# Side-chain replacements in a minibinder against a Burkholderiaceae lipoprotein

Target, a Burkholderiaceae lipoprotein or one domain of it: MSRMTHILIFGISIFLATSKAFAIDTSAYDQCMLQVLRTSRSEAATHLMQRSCYALYQNGPLLLPREQAYHSCILQSLPWVKEPSAIVQIVSICSRQRQM

Starting design, an 88-residue minibinder: MSKSSQQQAQEEIIDELADEFMEYLDDDELDEMIEQMVEEVKQSELSEEMKQLGQEFKEVLSSGSASSSQLKQALMKAFSAYFKYLNQ

Backbone model:
Amino acid sequence: MSRMTHILIFGISIFLATSKAFAIDTSAYDQCMLQVLRTSRSEAATHLMQRSCYALYQNGPLLLPREQAYHSCILQSLPWVKEPSAIVQIVSICSRQRQM
Amino acid sequence: MSKSSQQQAQEEIIDELADEFMEYLDDDELDEMIEQMVEEVKQSELSEEMKQLGQEFKEVLSSGSASSSQLKQALMKAFSAYFKYLNQ
């Protein structure tokens, strides 16, 4: 009786621990996407920022440091930007960090 | 002329930028943006290059026979010249 109860308790604990591990990684991506959508003033800028959210928070461990710096620069600099020429200027500035 | 890893990285960014702009800006918005770039560059050593590339883009844009690939290549050339201006 008691030995079978211990096996069930251990099985339940292992299952719950593995379930929680998968929830952590999607939170940062979702928060990034929400911030982008709240700050959208241009569809082109929004899509560039969304690609940077994916790069940093879904593919981040595969990025070189200079690629991470580029995407971080995009996410810090394109919020609220509307003018197409300003978007090009910001992307040019951020791209210098990728070349370094 | 060989390409550096820095030039390849910039070309990839310009390629992405051209794709996004062609998808999300209409012809009038693209034309206005190119005119603003030509005006901004007007006082630099790159003025004639940028003016020529802006005219080439306008000709491709107004053409009834241009493919989207031809328009993208013209846009990428204009962006490349503009990046050169911004990076000096």

The target site was helical. It combined a largely nonpolar patch (Ala44, Leu48, Pro84, Ile87, Val88 and Val91) with polar residues such as Ser85, Gln89 and Ser92 and the basic Arg51, Arg96 and Arg98. The binder met it with helices 1, 2 and 4 and one loop residue.

Nothing was measured in a lab: structures and outcomes alike came from computer prediction. Each design was built on and compared with the template, meaning the best design so far, initially the starting one.

## 1. M37E and E40D

Together, M37E and E40D were predicted to be very harmful. In binder helix 2, Met37 had rested against target Val88, and Glu40 had hydrogen-bonded to target Gln89. The new design could not be placed reliably. A charge beside valine or a shortened reach to glutamine could each have been costly, and the pair did not separate them.

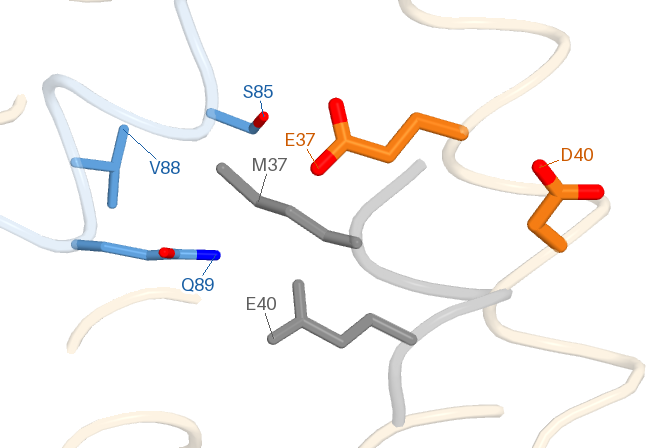
M37E and E40D laid onto the template's pose near target Ser85, Val88 and Gln89, with old side chains gray, new ones orange and target residues blue. Here and below, any dashes link polar atoms that lie close in one sampled model; the discussion ignores those that don't recur across predictions.

## 2. I13L

With I13L in helix 1, predicted affinity fell sharply. Binder Ile13 had touched target Tyr70, Ser95 and Arg98. Leucine kept the first two and exchanged Arg98 for Val91, while binder Phe83 lost its own contact with Val91. The two isomers differ in where they branch, so shape probably mattered here as well as hydrophobicity.

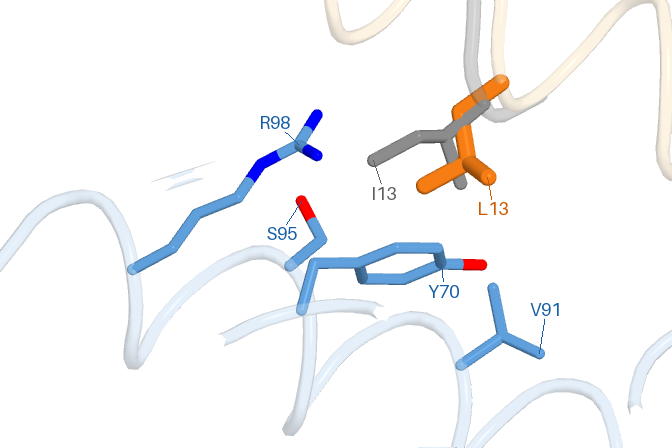
I13L beside target Tyr70, Val91, Ser95 and Arg98.

## 3. F83V

The calculation strongly disfavored F83V. From binder helix 4, the Phe83 ring had spanned target Val88, Val91 and Ser92. With valine, no dependable binding geometry emerged. Although nonpolar, valine was probably too small to cover that surface.

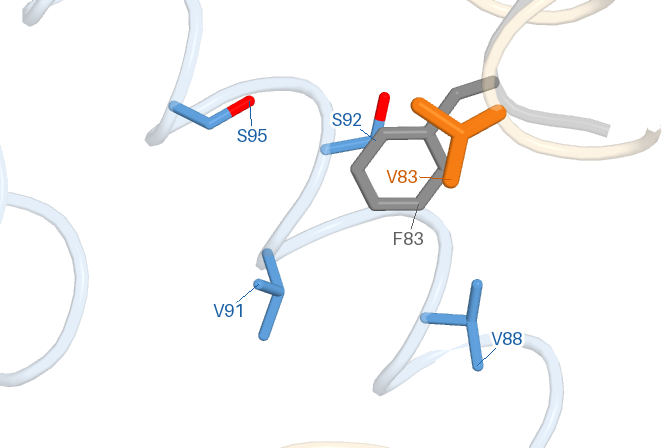
F83V near target Val88, Val91, Ser92 and Ser95.

## 4. F21Y

Predicted binding was greatly reduced by F21Y. Phe21, in binder helix 1, had nestled among target Ala44, Pro84, Ile87 and Val88, and the tyrosine design's position was uncertain. Those four side chains offer no hydrogen-bond partner, so the added hydroxyl may have been crowded or buried without compensation.

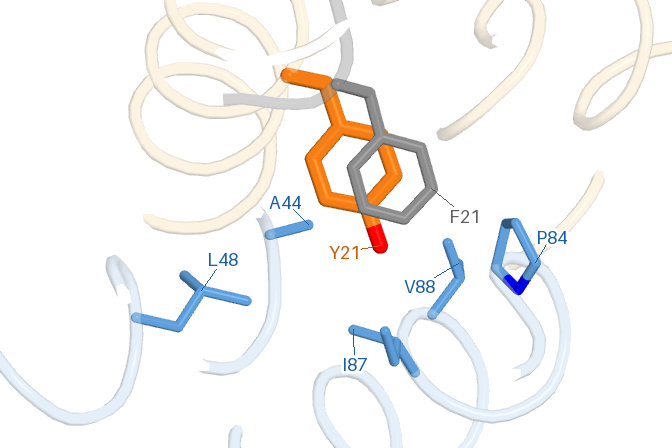
F21Y among target Ala44, Leu48, Pro84, Ile87 and Val88.

## 5. I13L and F79W

Combining I13L with F79W gave a much lower predicted affinity. Binder Ile13 had lain against target Tyr70, Ser95 and Arg98, and Phe79 of helix 4 against target Val88. No trustworthy complex remained to inspect. Since I13L was damaging alone, this design revealed little about the larger tryptophan ring, except that it provided no rescue.

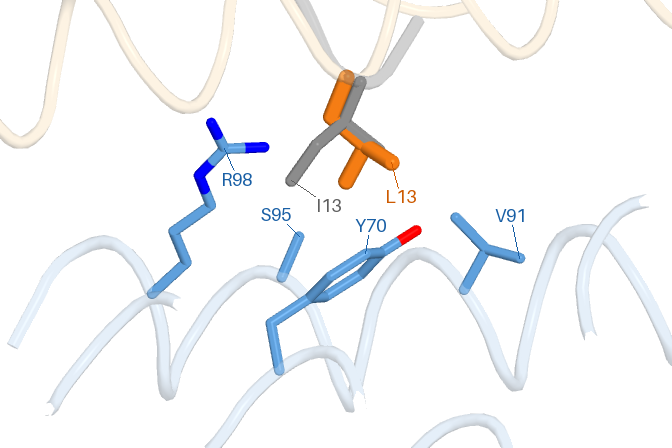
I13L superimposed on the template's pose, with target Tyr70, Val91, Ser95 and Arg98.

## 6. L25K

The loop replacement L25K was predicted to be highly harmful. Binder Leu25 had leaned on target Pro84, whereas the lysine design found no convincing placement. Proline's ring offers nothing to balance a positive charge, which suggested a need for a nonpolar neighbor.

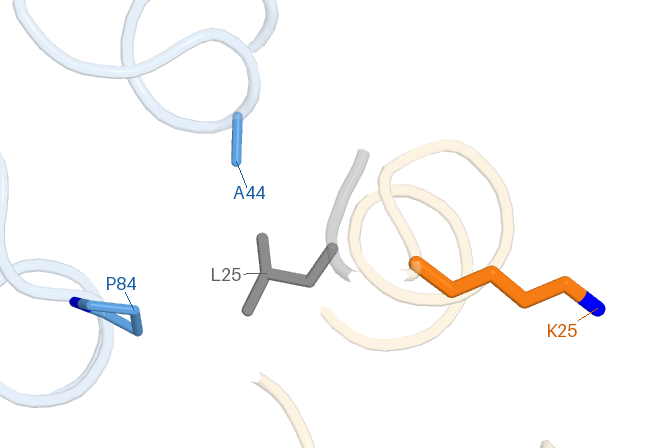
L25K laid onto the template's pose beside target Ala44 and Pro84.

## 7. F79Y

Predicted affinity dropped steeply with F79Y. Binder Phe79 had contacted only target Val88, yet adding a hydroxyl left the whole docking arrangement in doubt. As at position 21, a polar ring tip may have suited nonpolar surroundings poorly, either at the interface or within the binder.

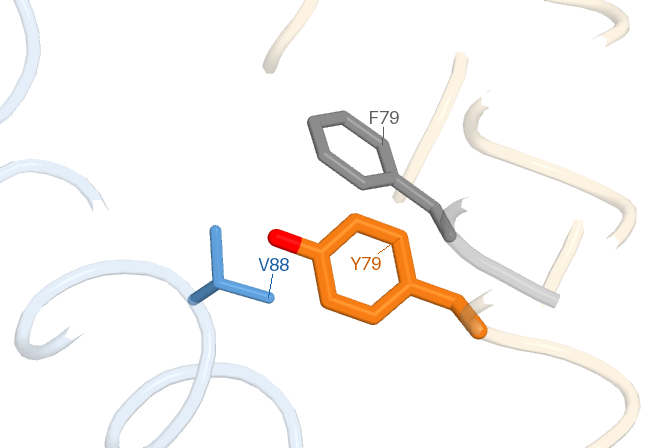
F79Y overlaid on the template's pose next to target Val88.

## 8. F83K

F83K was heavily disfavored by the calculation. The binder's phenylalanine had covered target Val88, Val91 and Ser92, and no reliable contacts could be assigned to the lysine. Lysine has length but no broad face, and its charge would presumably be unwelcome against two valines.

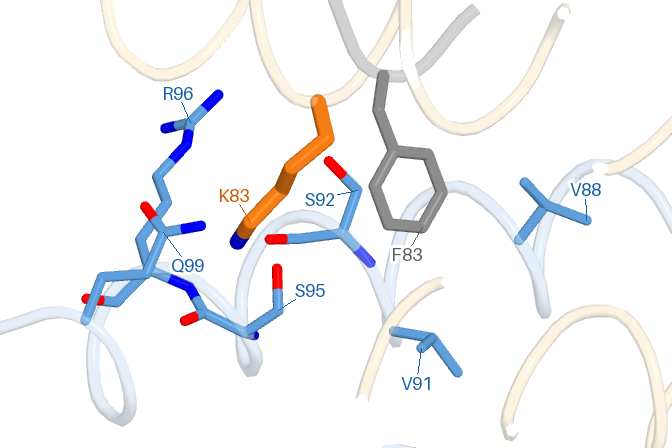
F83K in the template's pose, with target Val88, Val91, Ser92, Ser95, Arg96 and Gln99.

## 9. F83N

With F83N, predicted binding was again severely reduced. A small amide replaced the binder ring that had lain over target Val88, Val91 and Ser92, and the complex became ill-defined. Nonpolar, charged and neutral polar substitutes had now all fared badly, pointing to the loss of the large ring as the shared cause.

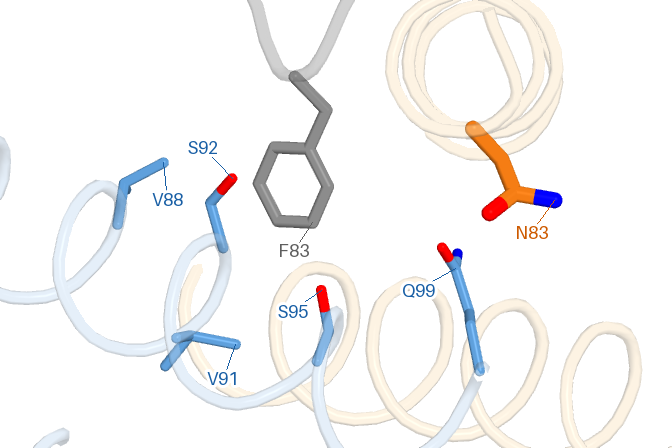
F83N mapped onto the template's pose near target Val88, Val91, Ser92, Ser95 and Gln99.

## 10. M37L

M37L was predicted to be helpful. Where binder Met37 had touched target Val88, leucine reached both Val88 and Ser85. Neighboring binder Gln36 also settled against Ser85, although binder Tyr82 lost its hydrogen bond to target Gln89. The branched, less flexible leucine may have seated helix 2 more snugly. This design became the template.

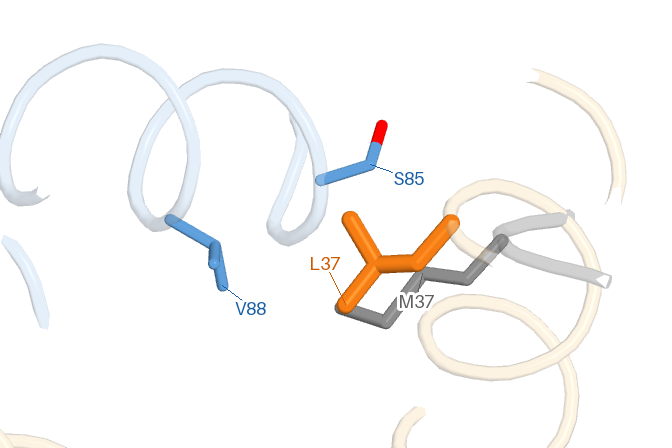
M37L against target Ser85 and Val88.

## 11. L25V and L53K

Predicted affinity rose with L25V and L53K together. Binder Val25 kept leucine's contact with target Pro84, while position 53, in helix 3, had no consistent target contact before or after. Elsewhere, binder Glu20 regained a salt bridge to target Arg51, and binder Leu86 parted from target Gln89. These contacts did not clearly explain the gain, and neither replacement could be credited alone. Both entered the template.

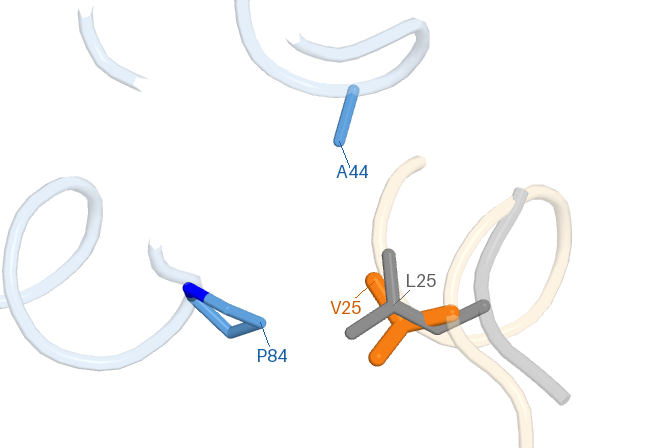
L25V beside target Ala44 and Pro84.

## 12. E20R

The charge reversal E20R made predicted affinity far lower. Glu20, in binder helix 1, had lain against target His47 and Leu48 and paired with Arg51. The binder now docked differently, with Arg20 forming a salt bridge to target Glu67 and touching Tyr70 and Val91. Repulsion from Arg51 plausibly drove the move, and the new ion pair did not compensate.

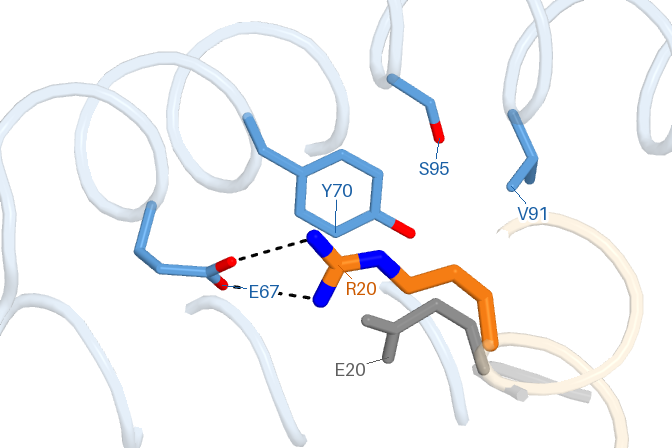
E20R with target Glu67, Tyr70, Val91 and Ser95, the old binder laid onto the new pose.

## 13. S5T and Q6N

Predicted binding was essentially unchanged by S5T and Q6N, near the start of helix 1. Neither binder position held a persistent target contact in the template. Thr5 still had none, while Asn6 touched target Gln99 and hydrogen-bonded to its backbone. Such a peripheral bond probably competes with water and adds little. The template stayed as it was.

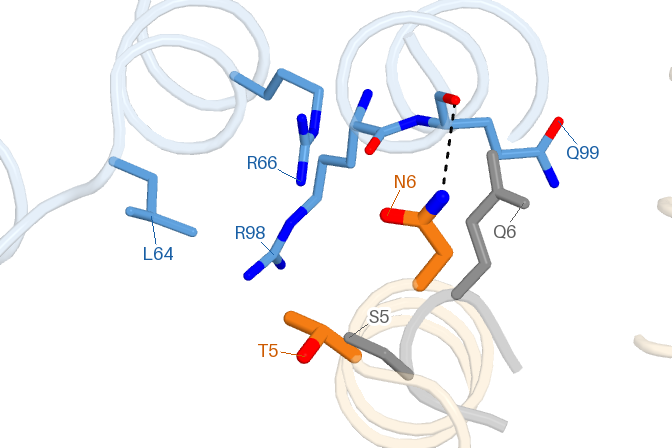
S5T and Q6N with target Leu64, Arg66, Arg98 and Gln99.

## 14. E20D and L37K

The calculation strongly disfavored the pairing of E20D and L37K. Binder Glu20 had engaged target His47, Leu48 and Arg51, and binder Leu37 had met target Ser85 and Val88. No credible arrangement was found afterward. Aspartate may have fallen short of Arg51, or lysine's charge may have suited Val88 poorly; either or both could have been responsible.

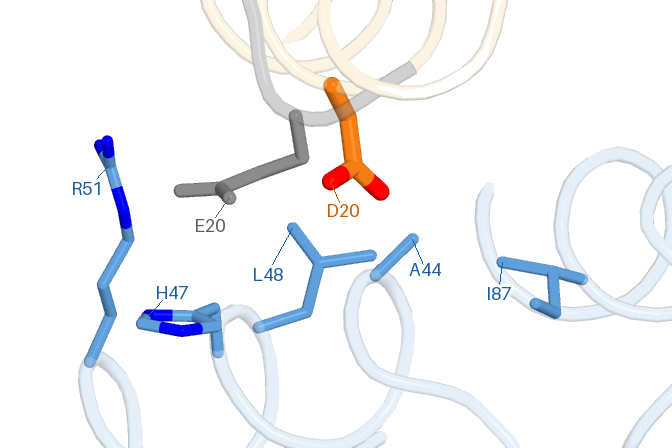
E20D superimposed on the template's pose near target Ala44, His47, Leu48, Arg51 and Ile87.

## 15. L17A

L17A caused a large fall in predicted affinity. From helix 1, binder Leu17 had pressed against target Val88 and Val91, and the alanine design had no well-defined position. A lone methyl group likely left a gap in the middle of the nonpolar interface.

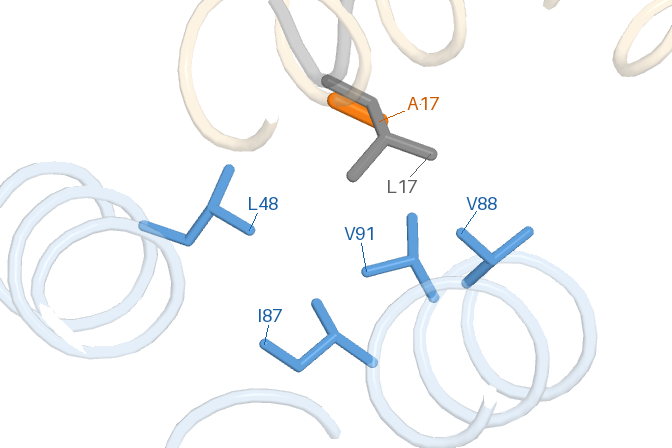
L17A in the template's pose, with target Leu48, Ile87, Val88 and Val91.

## 16. Y82T and F83L

Y82T with F83L was predicted to be very harmful. Binder position 82 traded target Val88 and Gln89 for Ser85. Position 83 kept target Ser92 but traded Val91 for Val88 and Gln89.

The binder shifted as well. Its Ile13 left target Tyr70 for Ser92 and Arg96, its Glu20 hydrogen-bonded to Tyr70, and its Glu16 lost a salt bridge to target Arg51. Removing two rings from helix 4 apparently upset the fit of helix 1 too, though each replacement's share was unknown.

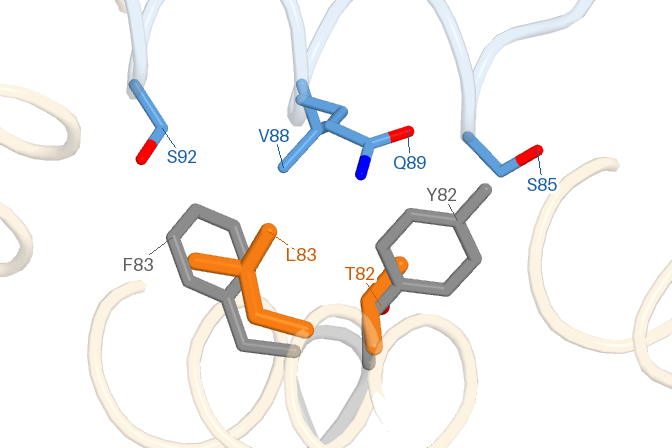
Y82T and F83L with target Ser85, Val88, Gln89 and Ser92, the old binder laid onto the new pose.

## 17. L86M

Predicted binding was improved by L86M, near the end of helix 4. Binder Leu86 had contributed only a backbone hydrogen bond to target Arg96. Methionine preserved it and added contacts with target Ser92 and Ile93, probably because its longer, flexible chain reached surface that leucine missed. The replacement was carried into the template.

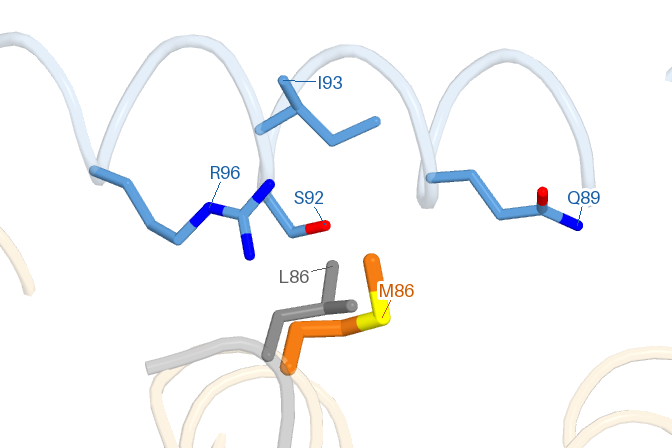
L86M near target Gln89, Ser92, Ile93 and Arg96.

## 18. M33F

With M33F in helix 2, predicted affinity was much lower. Binder Met33 had touched target Pro84, Ser85 and Val88. Phenylalanine gave up Ser85 and added Ala44 and Ile87, entering the patch that binder Phe21 had occupied. Binder Gln36 lost its hydrogen bond and packing with Ser85, while binder Tyr82 lost target Ser92 but regained a hydrogen bond to target Gln89. The rigid ring may have crowded Phe21 and displaced helix 2.

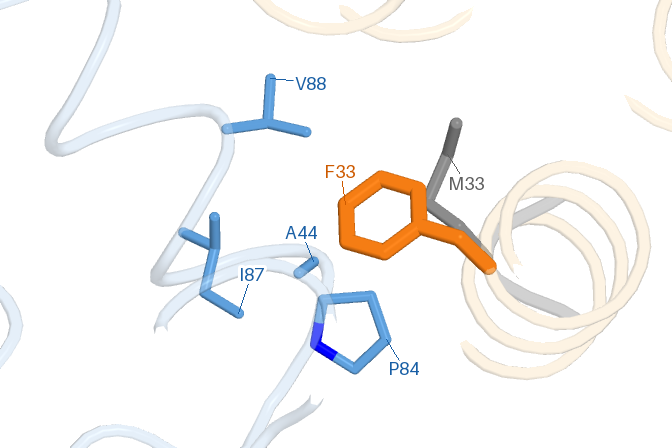
M33F with target Ala44, Pro84, Ile87 and Val88, the old binder laid onto the new pose.

## What this target wants from a binder

The best design overall was design 17, carrying L25V, M37L, L53K and L86M. Its interface was modelled with confidence, and its predicted affinity was far higher than that of the starting design.

Final sequence: MSKSSQQQAQEEIIDELADEFMEYVDDDELDEMIEQLVEEVKQSELSEEMKQKGQEFKEVLSSGSASSSQLKQALMKAFSAYFKYMNQ

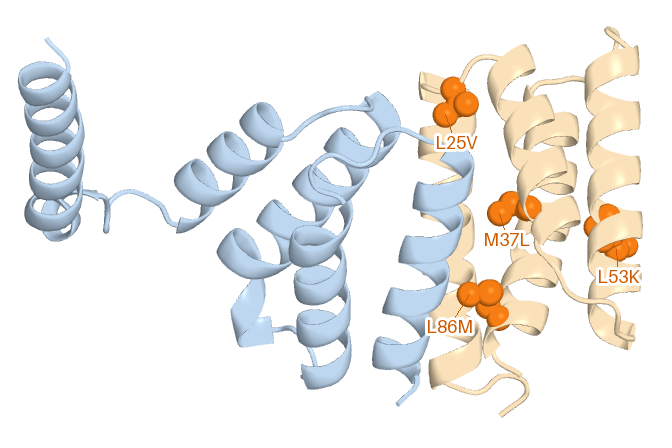
The whole final complex, with the target pale blue, the binder pale orange and side chains that differ from the start as orange spheres.

The predictions favored a closely fitted nonpolar center over target Pro84, Ile87, Val88 and Val91. On the binder, that meant phenylalanine at 21, 79 and 83, leucine at 17 and 37, and methionine rather than phenylalanine at 33. Toward the edges, they favored isoleucine at 13, a nonpolar residue at 25, and methionine at 86 to reach target Ser92 and Ile93.

They also favored keeping binder Glu20, which joined Glu16 in pairing with target Arg51. The conservative replacements tried at binder positions 5 and 6 made little difference.

The calculations argued against hydroxyls on the binder's rings at 21 and 79, smaller side chains at 17 and 83, positive charge at 20, 25 and 83, and probably any charge at 37, although that was tested only in pairs.